# Design review of a nanobody against an EthD family reductase

Target, an EthD family reductase from a Dehalococcoidia bacterium: MVDVPNRGGHRRGATMVKLISLVYRKRGVSDADFYGYWRDTHGPLVARTIPFAKRYVQNHPLQWTGFTYDADGIVEMWFDTEDHVRAYLEWRNTAGARDLKEDEDRFQDFRKTRRFVVREHQFETTGRPWNAGAGLPHGAG

Starting nanobody, numbered sequentially along the chain like the target: DVQLQASGGGSVQAGGSLRLSCVASQNILRMMSMGWYRQVPGSQRERVALIFRTATDYAGSVEGRFTISRDNAKNSIYLQMNNLKPEDSAVYYCRADNSDDYWGQGTQVTVSS

Computed backbone of the complex, before any changes:
């Protein structure tokens, strides 16, 4: 079962923690090679190899005229607690992560990777107008 | 230079339980990643459980049925296997990692219909 943060009041792990990674293409790798390899080869490897994460998502930028992106992609991973994020990051320094790190090095510039450990705060978008008229003192002439 | 000794395998009927043990020859540091892997002849080893610090992780095929635990005082990790199925039959290996990896000798688990 995968927790989905915006599924109303039935969320598991209501205080989930997310690791966001900004990823960068290795010099000399074309767009087609980078995104194809990431999706079709690296993604499945990550999904079957990483421990402790409950969900793994790759965000591939869309090509929009006038937009300048500071990263080549964004990875999101969800964890139940900050301790699980810490355990994952430390696991990356063990022999258990060797194949994963070797695969990253084929297409990513890991030296540029930037990470955020975050908690989501969600707000429902309703499109409803402000409650106009509230708060004026009665009897203002 | 860590030596690992796995034990506790055996034969059980489907639905049964077994508990595997893995004892280290030296103190297992709380910072080592420890896990259980299994292998059926002709296949690669697959990770079934991992413990690192206080965090645990399981293969989907065993989640809810298997529990990994660690006893630092005894330099040991365990795998409690409940509701065993014939497809759980395999040689089970323990593993410990830091920058290097260490493997125990396997212990056979056989689950009959």
């Amino acid at each position: 079962m995968v927790d989905v943060p915006n599924r109303g009041g039935h969320r598991r792990g209501a205080t989930m923690v997310k690791l966001i990674s900004l990823v960068y293409r290795k010099r000399g790798v074309s767009d087609a090679d980078f995104y194809g390899y990431w999706r079709d080869t690296h993604g499945p490897l990550v999904a079957r190899t990483i421990p402790f994460a409950k969900r793994y998502v790759q965000n591939h930028p869309l090509q929009w005229t006038g937009f300048t992106y500071d990263a080549d992609g964004i990875v999101e991973m969800w964890f139940d607690t900050e301790d699980h994020v810490r355990a994952y990051l430390e696991w990356r320094n063990t022999a258990g992560a060797r194949d994963l790190k070797e695969d990253e090095d084929r297409f990513q510039d890991f030296r540029k990777t930037r990470r955020f450990v975050v908690r989501e705060h969600q707000f429902e978008t309703t499109g409803r107008p402000w409650n106009a008229g509230a708060g004026l003192p009665h009897g203002a002439g | 230079d860590v030596q690992l000794q796995a034990s506790g395998g055996g034969s059980v009927q489907a639905g049964g339980s077994l508990r595997l043990s893995c004892v280290a020859s030296q103190n297992i540091l709380r910072m080592m990643s420890m896990g259980w892997y299994r292998q059926v002849p002709g296949s690669q080893r697959e990770r079934v459980a991992l413990i690192f610090r206080t965090a645990t992780d399981y293969a989907g095929s065993v989640e809810g049925r298997f529990t990994i635990s660690r006893d630092n005082a005894k330099n040991s990790i365990y795998l409690q296997m409940n509701n065993l199925k014939p497809e759980d039959s395999a040689v089970y290996y323990c593993r410990a990692d830091n920058s290097d990896d260490y493997w125990g000798q396997g212990t056979q688990v056989t689950v009959s219909s």

Every gain, loss or tie described here, like every structure, was computed rather than measured.

Round 1. F52V + S99V was expected to be a stronger binder than the starting nanobody and became the current lead. In CDR2, the binder's F52 had rested against target F52, E90, W91 and T94, whereas the smaller valine met target F52 and A87. Position 99 in CDR3 only grazed target N93, A95 and R98 with either side chain. A compact hydrophobic group may have seated CDR2 more comfortably, though the two changes were not tested separately.

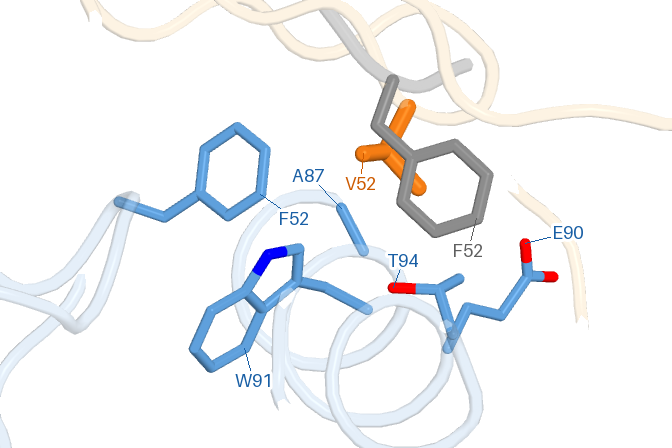
F52V beside target F52, A87, E90, W91 and T94, with the old side chain in gray, the new one in orange and target residues in blue. Here and below, any dashes link polar atoms that lie close in one sampled model; some don't hold up in repeat predictions, and the text doesn't count them.

Round 2. R53H + D100W gave what was predicted to be a weaker binder, and it was set aside. R53 in CDR2 had lain against target R86 and E90, forming a salt bridge with the glutamate. Histidine, shorter and mostly uncharged, still touched E90 but lost the bridge, a plausible cost. Tryptophan at CDR3 position 100 merely brushed target A95, as aspartate had.

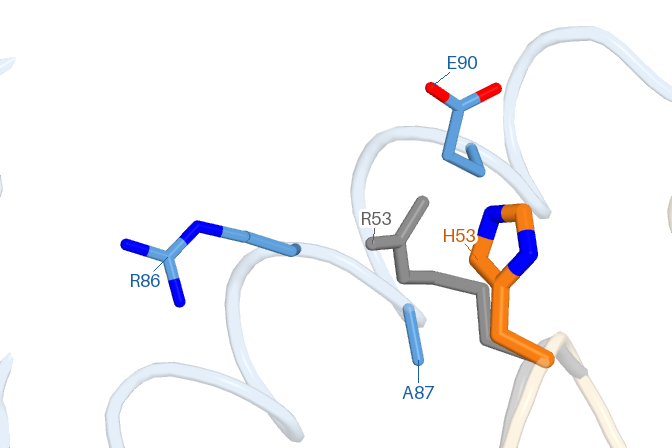
R53H with target R86, A87 and E90.

Round 3. With L50F + R53E, the expectation was a weaker binder than the current lead. Phenylalanine at CDR2 position 50 kept leucine's contacts with target P51 and F52 and also reached W91. Glutamate at 53, however, replaced the salt bridge to target E90 with two negative charges close together. That repulsion could have outweighed any benefit from the ring.

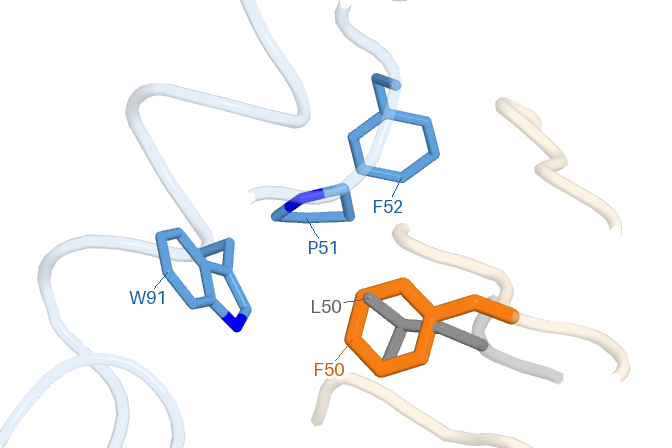
L50F with target P51, F52 and W91.

Round 4. T56I + D57E was expected to be a much weaker binder, and no reliable complex emerged. In the current lead's CDR2, T56 had only skimmed target F52 and H84, while D57 lay against target P51 and F52 and hydrogen-bonded to the latter's backbone. Glutamate's extra carbon may have spoiled that short-range bond, although the bulkier isoleucine could also have contributed.

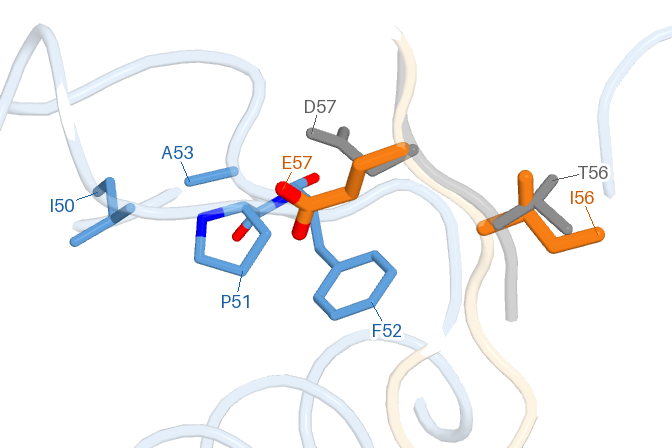
T56I + D57E overlaid on the earlier design's pose, with target I50, P51, F52 and A53.

Round 5. R30K + S33A, both in CDR1, was predicted to be a stronger binder and took over as the current lead. Neither arginine nor lysine at 30 made lasting contact with the target, and position 33 stayed at the fringe of target T94. The contacts did not explain the gain.

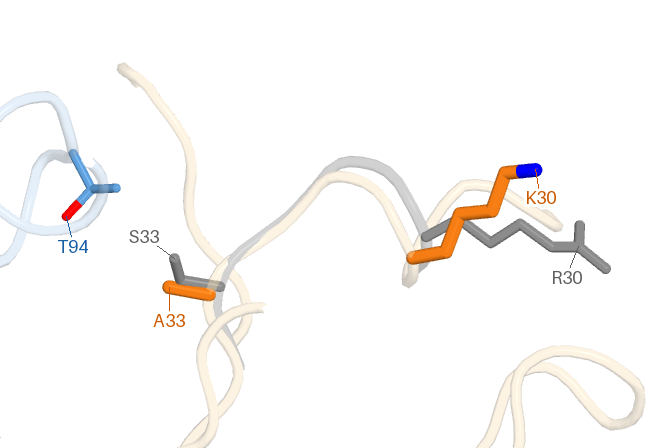
R30K + S33A, with target T94.

Round 6. L50A + R53F yielded a far weaker predicted binder, with no dependable placement on the target. Alanine removed most of the side chain that had covered target P51 and F52, and phenylalanine could not replace arginine's salt bridge to target E90. A hydrophobic contact and a charge pair were given up together, so either might have been decisive.

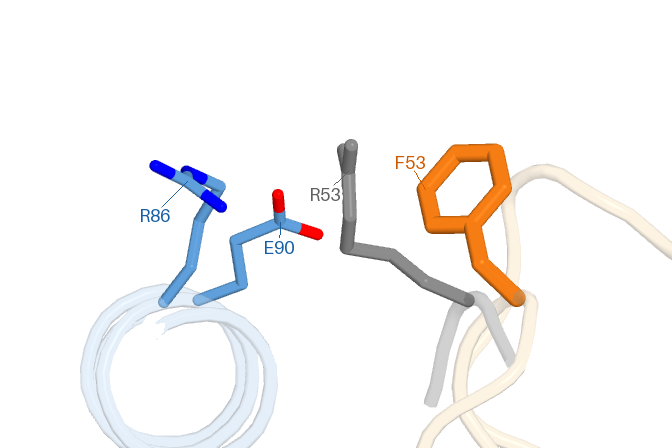
R53F overlaid on the earlier design's pose, with target R86 and E90.

Round 7. L50Y + V52F was expected to be a much weaker binder and could not be docked convincingly. The binder's L50 had sat on target P51 and F52, and its V52 on target F52 and A87. Phenylalanine at each position had allowed a complex in earlier designs, but two rings at once may have crowded their shared neighbour, target F52.

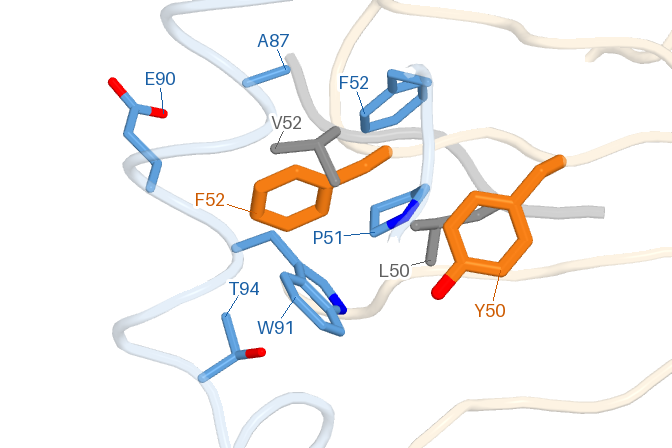
L50Y + V52F with target P51, F52, A87, E90, W91 and T94.

Round 8. For L50Q + N98S, the prediction was a far weaker binder. Glutamine made only glancing contact with target P51, F52 and W91, in place of leucine's firm packing on the first two. In CDR3, serine at 98 preserved the main-chain hydrogen bond to target A95, and the binder's D97 gained bonds to the backbones of target A95 and G96. With those bonds in place, a polar amide on a hydrophobic patch seemed the likelier problem.

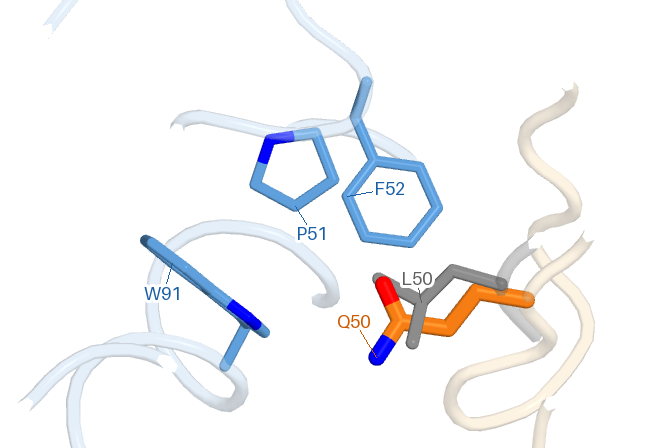
L50Q with target P51, F52 and W91.

Round 9. A55V + D97H was modelled as a much weaker binder, without a trustworthy bound structure. A55 in CDR2 had nestled against target F52 and H84, while D97 in CDR3 had lightly touched target T94, A95 and G96. Both changes added bulk, and the second also removed a negative charge. This round alone could not separate their effects.

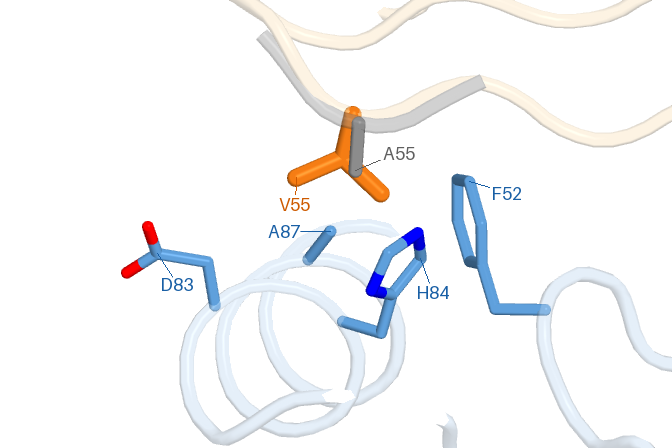
A55V overlaid on the earlier design's pose, with target F52, D83, H84 and A87.

Round 10. N98H + D100W was expected to be a weaker binder, so the current lead stood. Histidine kept the hydrogen bond from position 98 to target A95, which used only backbone atoms, and tryptophan again gained no real hold on A95. The contacts offered no clear cause, though D100W had also appeared in the setback of round 2.

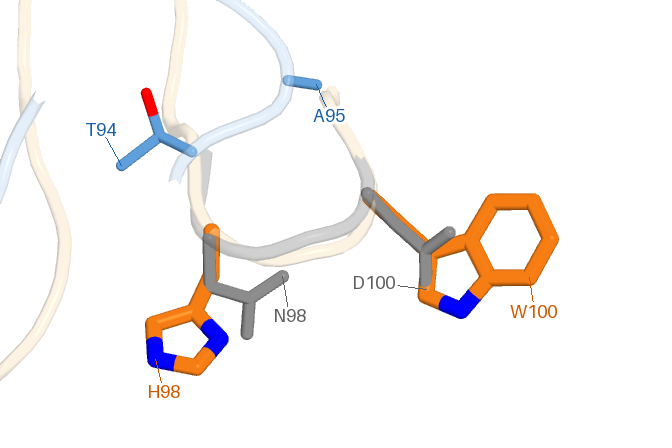
N98H + D100W with target T94 and A95.

Round 11. A55V + D101Y produced a stronger predicted binder, which became the current lead. Valine retained alanine's contacts with target F52 and H84 and extended them to D83 and A87, apparently filling space along that helix. Tyrosine in CDR3 lay against target A95, as aspartate had. The binder's M32 also settled onto target T94, and its V52 onto target E90. Since A55V was accommodated here, D97H became the main suspect for round 9.

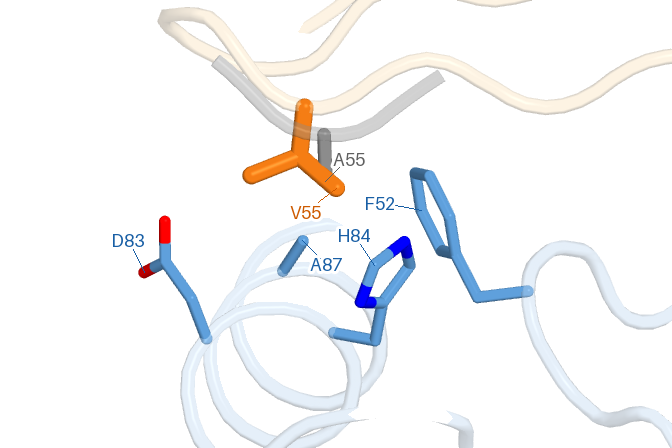
A55V with target F52, D83, H84 and A87.

Round 12. R53V + V55H was expected to be a far weaker binder and had no credible binding pose. In the current lead, R53 formed salt bridges with both target D83 and E90, despite the nearby positive charge of target R86. Valine could supply neither bridge. Histidine at 55 may also have been too large or polar for the space between target F52, D83, H84 and A87.

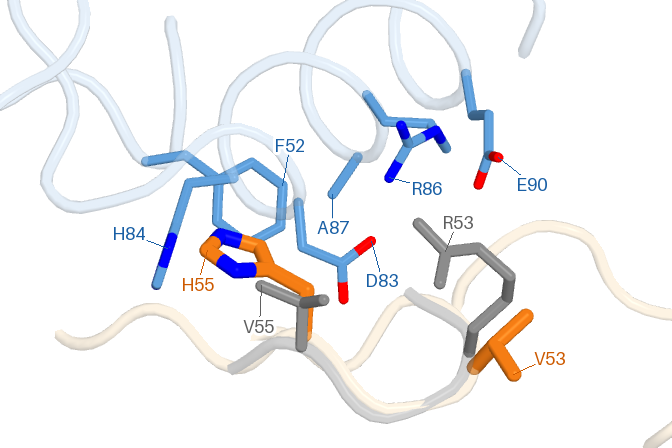
R53V + V55H overlaid on the earlier design's pose, with target F52, D83, H84, R86, A87 and E90.

Round 13. After D97W + Y101F, the design was predicted to be a much weaker binder. D97 had rested on target T94 and hydrogen-bonded to the backbone of target G96; tryptophan covered T94, A95 and G96 but lost that bond. Phenylalanine at 101 spread from target A95 to G96 and R98, while a salt bridge between the binder's framework E63 and target K54 disappeared. Broader packing apparently failed to compensate for the lost polar interactions.

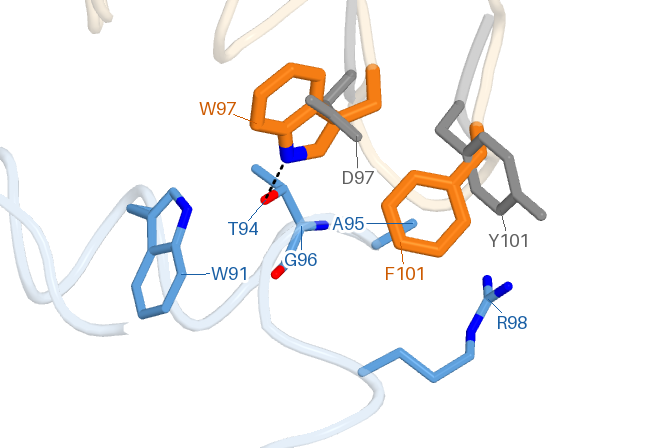
D97W + Y101F with target W91, T94, A95, G96 and R98.

Round 14. M32L + D57S was expected to bind about as well as the current lead, which was retained. Leucine in CDR1 kept methionine's contact with target T94 but not N93, and the binder's L50 picked up target W91. Serine at 57 reproduced both aspartate's packing on target P51 and F52 and its hydrogen bond to the F52 backbone. Together with round 4, this suggested that a short polar side chain mattered more there than charge.

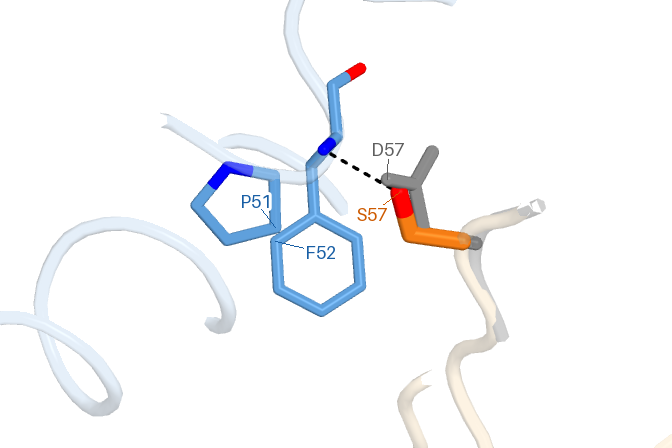
D57S with target P51 and F52.

Round 15. V52F + Y101L came out as a far weaker predicted binder. The restored ring added target W91 and T94 to valine's contacts, but leucine at 101 lost hold of target A95, and the nanobody shifted. Its T56 gained a hydrogen bond to target H84, and its D57 paired with target K54 while approaching the like-charged target D80. Meanwhile, binder M32 left target T94, R53 stopped packing on target E90, and framework R47 lost its bond to the target T49 backbone. As in round 7, a ring at 52 may have displaced its neighbours, though it was not the only change.

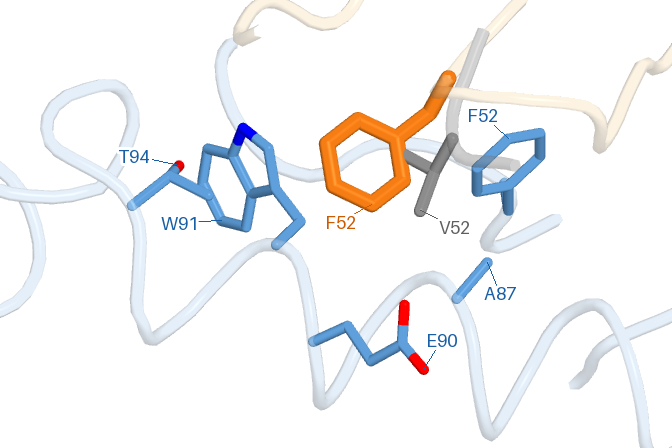
V52F with target F52, A87, E90, W91 and T94.

Round 16. L50I + R95G was expected to be a much weaker binder. Isoleucine, which branches closer to the backbone than leucine, kept target F52 but missed P51. R95 in CDR3 had only brushed target A95 and G96, and glycine made no steady contact. Although the binder's D97 gained a main-chain bond to target G96, it left target T94, and the binder's N98 and V99 lost their hydrogen bonds to target A95 and R98. Glycine may have loosened a loop that arginine had supported.

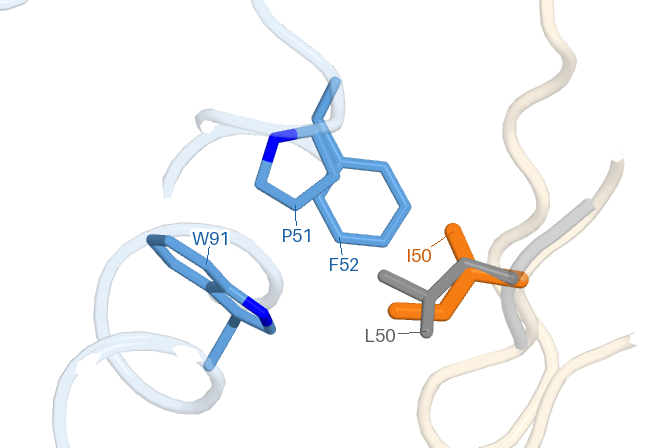
L50I with target P51, F52 and W91.

The best design was that of round 11, carrying R30K + S33A + F52V + A55V + S99V + D101Y. It was expected to be a much stronger binder than the start, with a confidently modelled interface.

Final sequence: DVQLQASGGGSVQAGGSLRLSCVASQNILKMMAMGWYRQVPGSQRERVALIVRTVTDYAGSVEGRFTISRDNAKNSIYLQMNNLKPEDSAVYYCRADNVDYYWGQGTQVTVSS

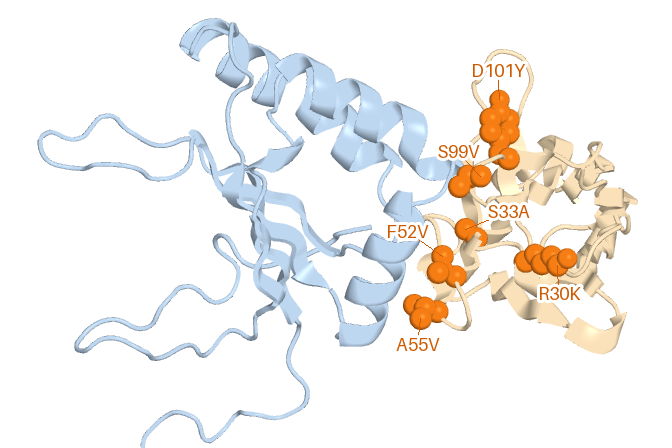
The whole final complex, with the target in pale blue, the binder in pale orange and side chains that differ from the start as orange spheres.

The predictions favored a CDR2 with modestly sized hydrophobic side chains around target F52: leucine at 50, also covering target P51, and valines at 52 and 55, reaching the helix around target A87. They favored arginine at 53 for target D83 and E90, and a short hydrogen-bonding residue at 57, aspartate or serine, for the target F52 backbone. Framework R47 and E63 added polar links to target T49 and K54.

Along target N93 to R98, the preferred arrangement had binder D97, N98 and V99 making hydrogen bonds that involved the backbone, with M32 on target T94, Y101 on target A95, and the binder's R95 retained.

The predictions argued against replacing the binder's L50 or R53, placing rings at 52, 55, 97 or 100, lengthening 57, or putting glycine at 95. Because changes always came in pairs, these preferences remained inferences, best supported at the repeatedly varied positions 50 and 53. Larger side chains often touched more of this target without improving predicted binding.